Student: The site I'm looking at mixes exposed hydrophobic side chains with amides and arginines. How can a binder cover the greasy parts while giving the polar groups partners to replace their water?

Tutor: That depends on the fit at each position. What are the molecules?

Student: The target is a YCII-related domain-containing protein from Sphingobacteriales bacterium UPWRP_1: MLTTNPKINFTHEGTAMAVTPDYINAQIAKMKTYTLLLLKSGPNRGNYTNDELNNLQAGHLKHIFEMKLSGKLSIVGPLLSNGNLRGIGIFNASEEEVTQLMAEDPSVKAGLLTVETHPWLGLPGDALPE

The starting binder is a nanobody, numbered sequentially rather than by an antibody scheme: QVQLVESGGGSVQAGGSLRLSCAASGVTGHILGMGWFRQAPGKQREFVAAIDIVLEMFYYADSVKGRFTITRDNAKNTMYLQMDSLKPEDTAVYYCNAEIIDDYGKRYLYWGQGTQVTVSS

In silico complex, binder last:
Amino acid sequence: MLTTNPKINFTHEGTAMAVTPDYINAQIAKMKTYTLLLLKSGPNRGNYTNDELNNLQAGHLKHIFEMKLSGKLSIVGPLLSNGNLRGIGIFNASEEEVTQLMAEDPSVKAGLLTVETHPWLGLPGDALPE
Amino acid sequence: QVQLVESGGGSVQAGGSLRLSCAASGVTGHILGMGWFRQAPGKQREFVAAIDIVLEMFYYADSVKGRFTITRDNAKNTMYLQMDSLKPEDTAVYYCNAEIIDDYGKRYLYWGQGTQVTVSS
């Protein structure tokens, strides 16, 4: 009885992957440096009408998706919880490049959002599950 | 069970102001957005105003723009509609709704029972 097919696979004589120290070390060895972007509430929100805010948000979203299409930004999204942290992003770019890219963001220029970056180790190929 | 309760309706003279509230209770997920709709006798329900809470975007029907302001209290799951410069044409039952996402990503739309607004000449 010889099966290693994942769809019909069953644990047989160690063919199933276990989370061992060796497995963990191999995963850590694959990690690569990325940049974590934190978008936080900025000080100038009270300076704008709702129409102006809508326009700035539309420009912000356009900038976000342009960076995704270019391959610089991989994972991005707003927080659903209340608070000062409004969104995150994971970039395949240095902190310096991310800061420069975000300086072009209309919501950052307008002071609706502020930018904080951190170096971040991630596993290449990680994706949000379907 | 999610419940939306409108309050703040009533009768007012033309040119006056009212403030409607919509309080959401029983929310086990996250509110993505809230809105106000109205229905006058013999007319279809029409959009009045909405807020996309996550993206912080604001929408108004042309007939109310500049007179009505939608806001929310982040801490209380409560939305408000400040209605200024009221006209007899604003007379209607006002309904709130809310779109809520659960922990599994499924989205649900809930409606309140409505509150009457009457504007007399």

Tutor: Its CDR2 meets the target's helical N50, L53, N54, Q57 and L61, strand residue P78, and arginines R45 and R86. CDR1 reaches the target's loop at L80. Every structure and outcome here is computed, with no assay behind it. Each mutant is compared with the baseline, the best design so far.

Student: Take I53Y+L55W in CDR2. I53 has no lasting contact, while L55 touches target L61 and hydrogen-bonds through its backbone to target Q57. Is the predicted binding tighter or looser?

Tutor: Tighter, so this becomes the baseline. W55 keeps those contacts and adds target P78, while Y53 grazes target R86. Elsewhere, binder H30 reaches target S81, and the backbone of binder I70 bonds to target N50. The broad indole plausibly covers more hydrophobic surface, but the two mutations share the credit.

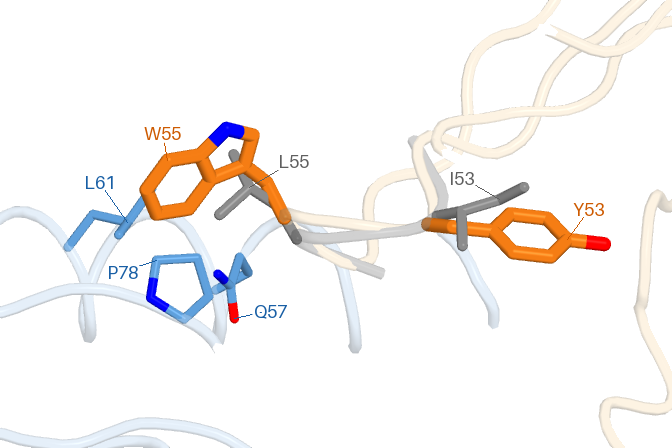
I53Y+L55W near target Q57, L61 and P78, with old side chains gray, new ones orange and target residues blue. The close-ups each come from a single predicted structure, whose polar contacts are dashed; the description keeps to bonds found in a majority of the models.

Student: Consider D103G, at a CDR3 residue with no stable target contact. Does it raise, lower or preserve predicted binding?

Tutor: It raises it and is carried forward. G103 makes no contact either, but binder L32 now meets target L80, and binder Y53 gains a backbone hydrogen bond to target R86. Any effect is probably indirect, through loop flexibility or the lost charge.

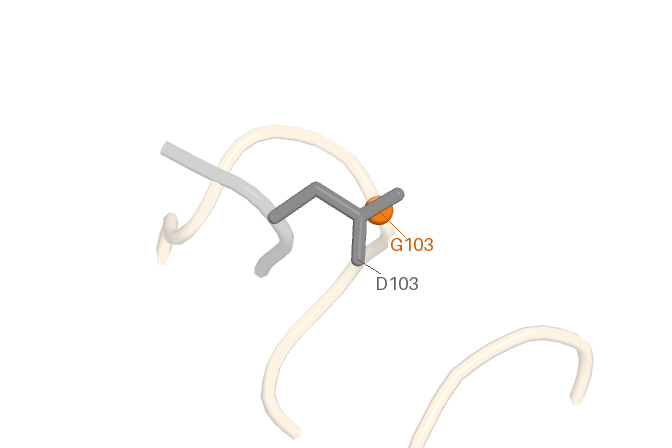
D103G, with no target residue close enough to draw.

Student: I101 in CDR3 only brushes target L80. Is I101L expected to enhance or reduce affinity?

Tutor: Neither, so the baseline stays. Leucine rests more fully against target L80, but apparently gains little over its equally hydrophobic isomer.

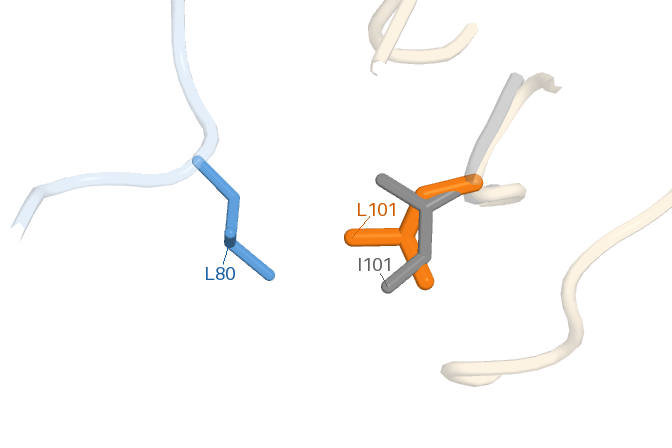
I101L beside target L80.

Student: Next is V54Q+F58L+I101E. V54 sits against target P78 and L80, and I101 skims L80. F58 lies along target N50, L53 and N54, with a backbone bond to N54. Will the target be bound less tightly?

Tutor: Yes, far less tightly by prediction, and no reliable binding arrangement emerges. Polar groups beside target L80 could be costly, as could losing the ring, but the causes can't be separated.

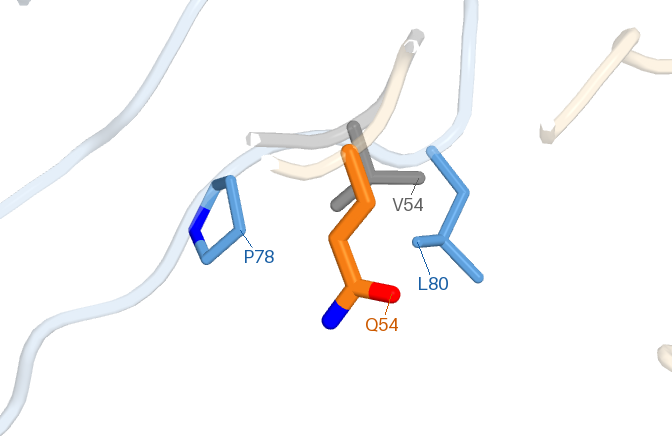
V54Q overlaid on the earlier design's pose, with target P78 and L80.

Student: What about F58L alone, replacing that ring along target N50, L53 and N54? Tighter or looser?

Tutor: Much looser, in the prediction. Leucine keeps target N50 and the backbone bond, but loses its packing against target L53 and N54. Neighbouring CDR2 contacts also slip, though binder H30 gains a bond to the target's L80 backbone. Hydrophobicity alone seems insufficient here.

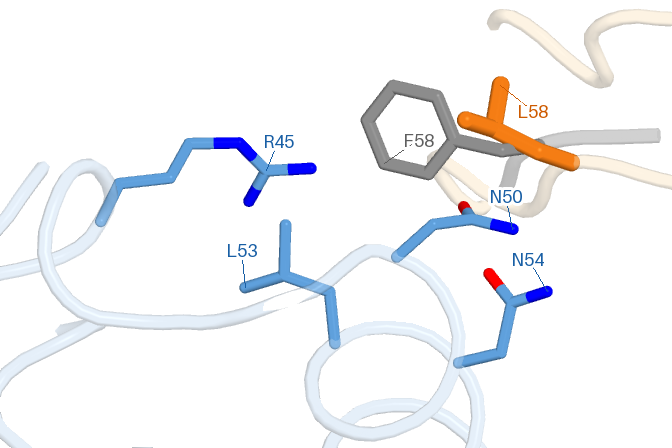
F58L with target R45, N50, L53 and N54.

Student: H30 in CDR1 leans on target L80 and S81. What does H30L do to predicted binding?

Tutor: It lowers it. Leucine touches the same residues, yet binder L32 loses target L80 and binder Y53 loses its bond to target R86. This loop edge may suit a polar side chain better.

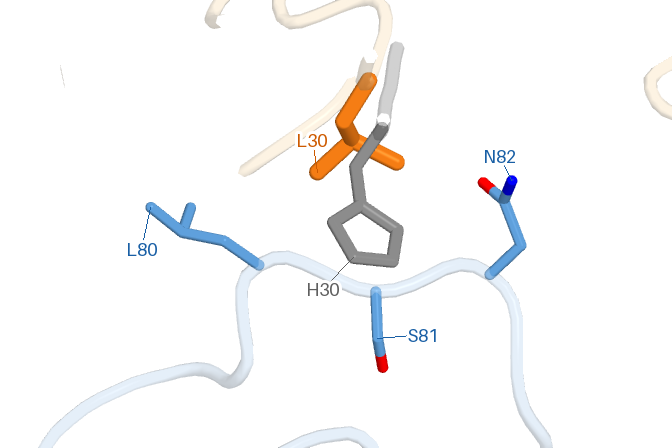
H30L with target L80, S81 and N82.

Student: Now H30L+I31A+L32N. Besides H30's loop contacts, I31's backbone bonds to target N82 and L32 touches target L80. Enhancing or reducing?

Tutor: Expected to be strongly reducing. L30 retains only target L80, and A31 and N32 disengage. Binder V54 loses target P78, and a new bond from binder R72 to target N82 doesn't compensate. CDR1 probably loses its hold on the loop.

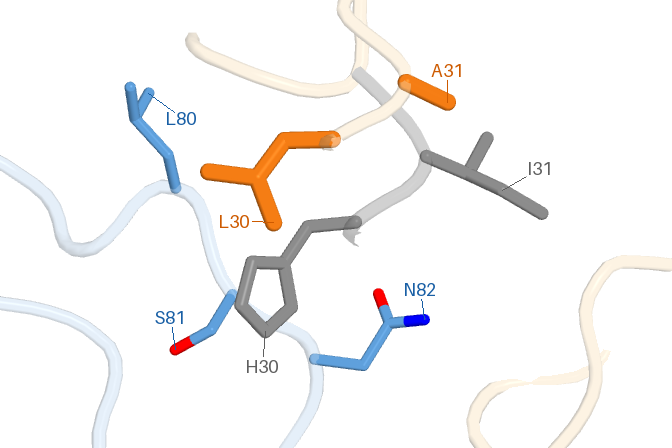
H30L and I31A with target L80, S81 and N82.

Student: F58I puts a branched side chain where the ring meets target N50, L53 and N54. Is the target held less tightly?

Tutor: Yes, the predicted loss is large. Like leucine, isoleucine keeps target N50 and the backbone bond but gives up the other packing. Both results suggest that the flat ring spans this helix face better.

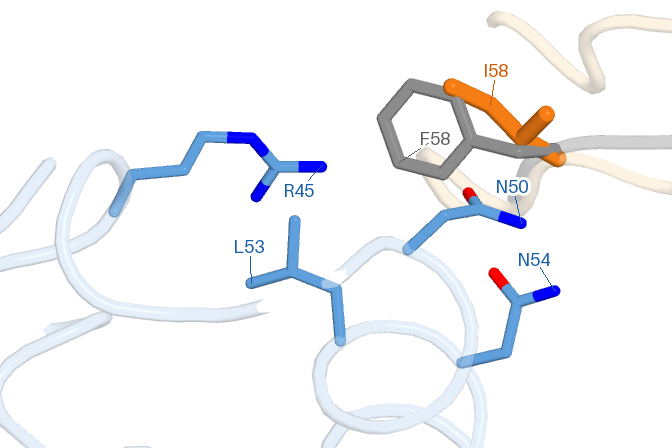
F58I with target R45, N50, L53 and N54.

Student: In I31L+V54M, I31 has that backbone bond to target N82, and V54 contacts target P78 and L80. Is this a tighter or looser binder?

Tutor: Predicted to be far looser. L31 loses the bond and only grazes target L80, while M54 loses target P78. Both original residues branch at the beta carbon, which may help shape their loops, but either mutation could be responsible.

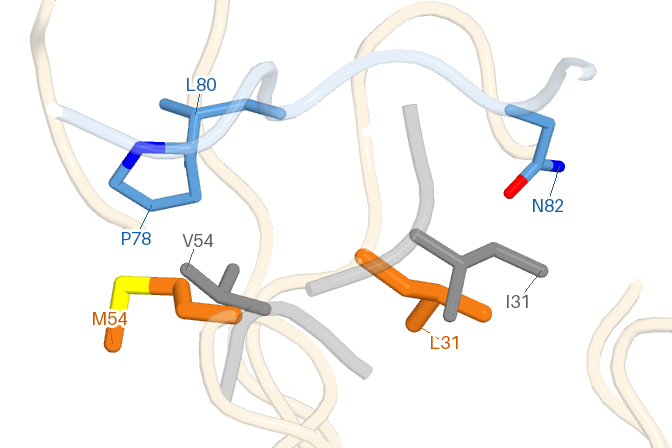
I31L+V54M with target P78, L80 and N82.

Student: Consider L32Y+V54L+F58M. L32 meets target L80, V54 meets target P78 and L80, and F58 covers the target's helix. Is binding raised, lowered or preserved?

Tutor: Sharply lowered in the prediction, with no trustworthy placement of the nanobody. Extra bulk near target L80 might crowd the site, but there are no dependable contacts to check.

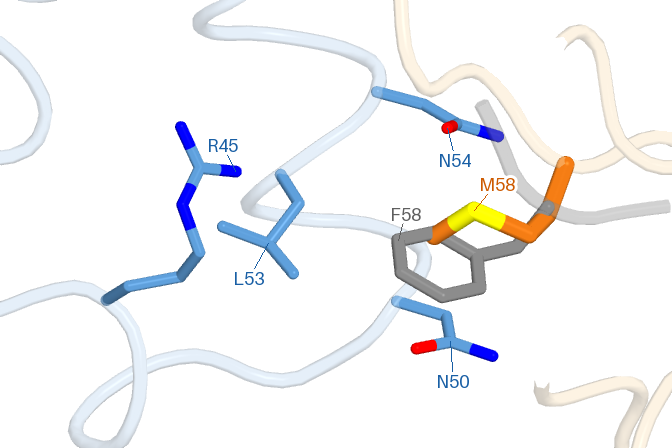
F58M with target R45, N50, L53 and N54.

Student: In I101L+Y104S, I101 lightly touches target L80, and Y104, also in CDR3, has no persistent contact. Should affinity rise or fall?

Tutor: It is expected to stay about level, so the baseline is unchanged. L101 again settles against target L80, and S104 stays clear. That tyrosine seems dispensable.

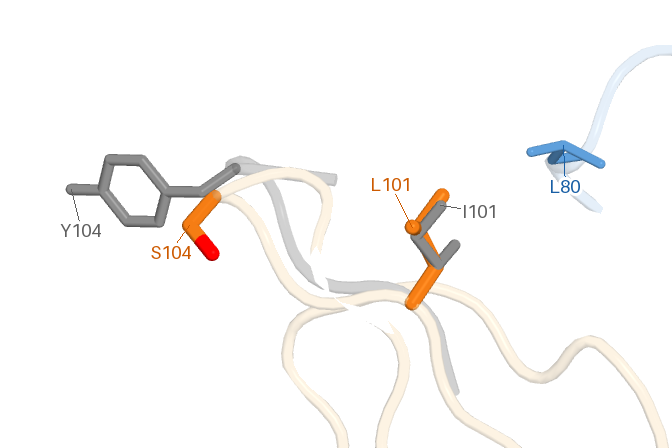
I101L+Y104S with target L80.

Student: Then Y53M+I101S. Y53's backbone bonds to target R86, and I101 is at the fringe of target L80. Does the grip weaken?

Tutor: Yes, greatly, as modelled. M53 loses the bond, while S101 still skims target L80. Tyrosine may help position its own backbone, though the serine could contribute to the loss.

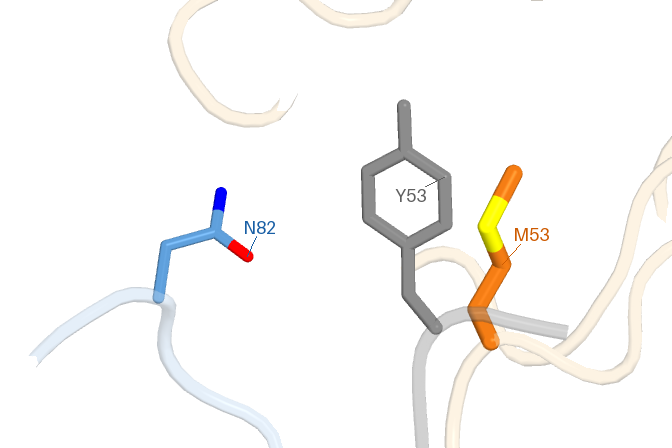
Y53M with target N82.

Student: Y53L+F58I changes both the residue bonded to target R86 and the ring on the target's helix. Tighter or looser?

Tutor: Far looser, by prediction. L53 in the binder disengages, I58 again covers less helix, and binder I70 loses its bond to target N50. F58I is damaging alone, so this says little about Y53L.

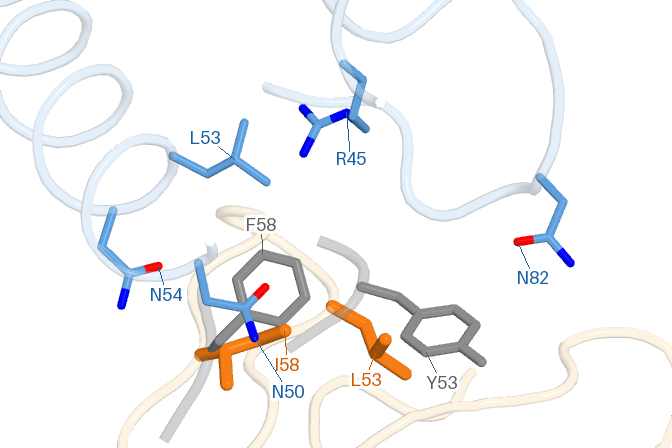
Y53L+F58I with target R45, N50, L53, N54 and N82.

Student: Consider I31L+L32G+F58K, at residues contacting target N82, L80 and the helix, respectively. What happens to predicted binding?

Tutor: It drops steeply, and no credible complex forms in the model. Glycine removes a hydrophobic side chain, and lysine brings positive charge near target R45. Either might hurt, as might I31L.

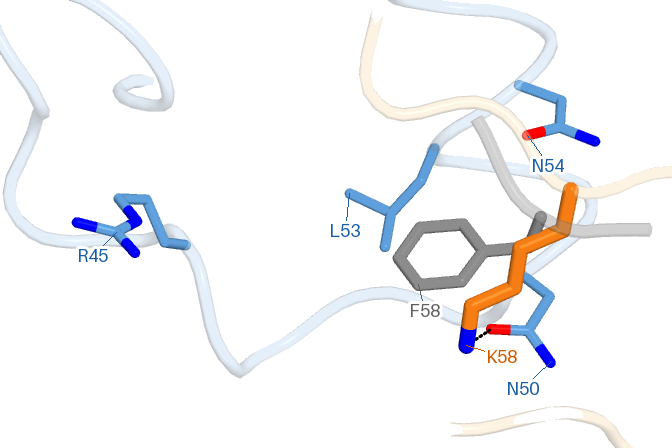
F58K with target R45, N50, L53 and N54.

Student: Next is H30N+E99K+I101L. H30 touches target L80 and S81, E99 in CDR3 makes no regular contact, and I101 brushes target L80. Enhancing or reducing?

Tutor: Expected to be enhancing, and all three enter the baseline. N30 keeps histidine's contacts, adds target N82 and hydrogen-bonds to its backbone. L101 rests on target L80, and K99 stays out of contact. Since I101L alone is neutral, the small amide is an attractive explanation, but the charge reversal could matter too.

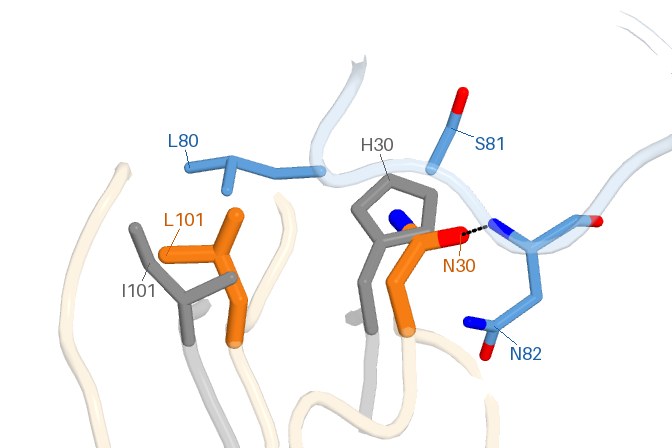
H30N and I101L with target L80, S81 and N82.

Student: From there, take I31E+F58M+L101F. I31 bonds to target N82, F58 spans target N50, L53 and N54, and L101 meets target L80. Is the target bound less tightly?

Tutor: Yes, much less, according to the prediction. Yet the backbone bonds survive, F101 still meets target L80, and M58 loses only its packing against target N54. The missing ring is a suspect, but contacts don't fully explain the drop.

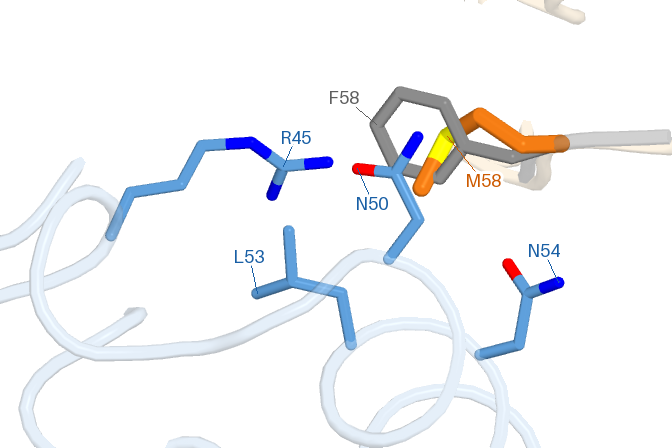
F58M with target R45, N50, L53 and N54.

Student: How about W55R+E56W+F58T? W55 contacts target Q57, L61 and P78, E56 forms salt bridges with target R45 and R86, and F58 lines the helix. Tighter or looser?

Tutor: Predicted to be much looser, with no dependable docking. Two aromatics go, and an arginine arrives as the acid that pairs with the target's arginines leaves. Any of these could contribute.

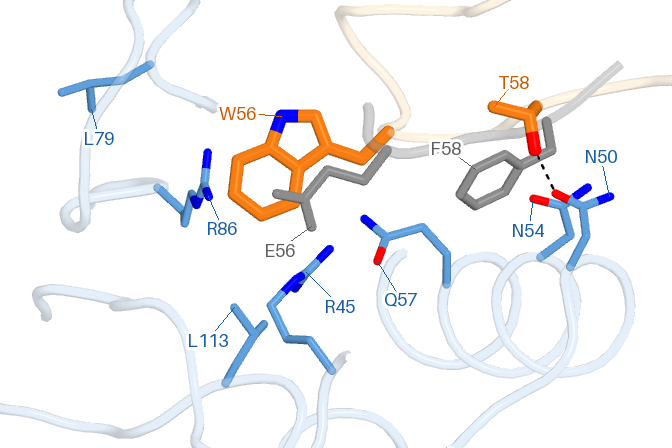
E56W and F58T with target R45, N50, N54, Q57, L79, R86 and L113.

Student: Consider I31V, shortening the residue whose backbone bonds to target N82. Does it raise, lower or preserve binding?

Tutor: It preserves predicted binding, and the baseline keeps isoleucine. Valine retains the bond, so the extra carbon seems unimportant.

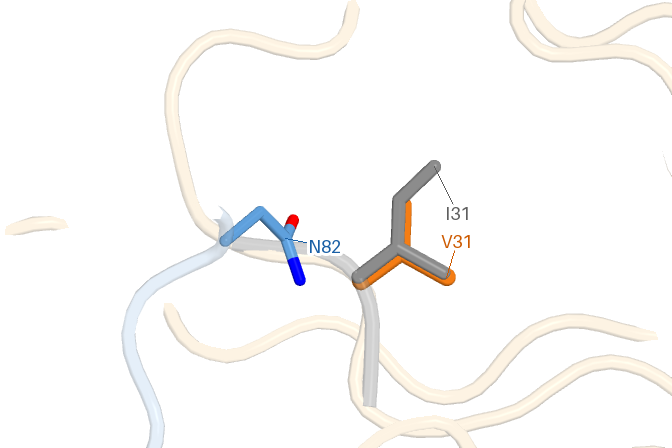
I31V beside target N82.

Student: Which design comes out best overall?

Tutor: The one carrying H30N+I53Y+L55W+E99K+I101L+D103G. It has a confidently modelled interface and is predicted to bind far better than the start: QVQLVESGGGSVQAGGSLRLSCAASGVTGNILGMGWFRQAPGKQREFVAAIDYVWEMFYYADSVKGRFTITRDNAKNTMYLQMDSLKPEDTAVYYCNAKILDGYGKRYLYWGQGTQVTVSS

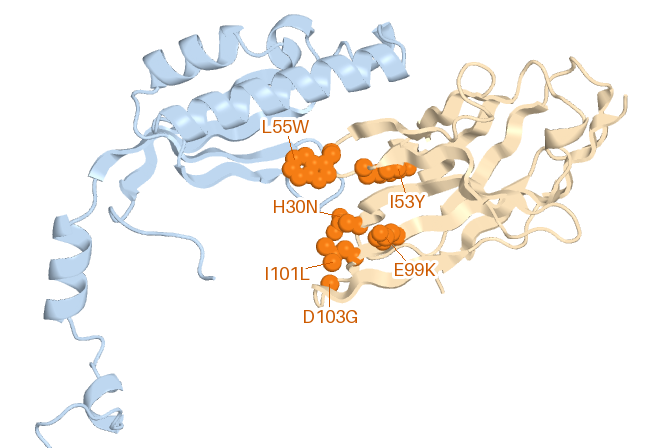
The final complex, with target pale blue, binder pale orange and side chains that differ from the start as orange spheres.

Student: So what does this target want from a binder?

Tutor: The predictions favor a CDR2 that fits closely against the helix. The clearest case is binder F58, whose ring spans target N50, L53 and N54. They also favor binder W55 over target L61 and P78, compact V54 against target P78 and L80, Y53 with its backbone bonded to target R86, and acidic E56 between the target's arginines, though none of those is tested alone. Binder M57, Y60 and I70 add helix contacts but are never varied.

At the target's L80 to N82 loop, the predictions favor a small polar residue at binder position 30, isoleucine or valine at 31, and aliphatic side chains at 32 and 101. Glycine at 103 appears to help from outside the interface. They argue against leucine at 30, against aliphatic replacements for F58 and, less certainly, against removing Y53, enlarging V54 or making the binder's hydrophobic contacts with target L80 polar.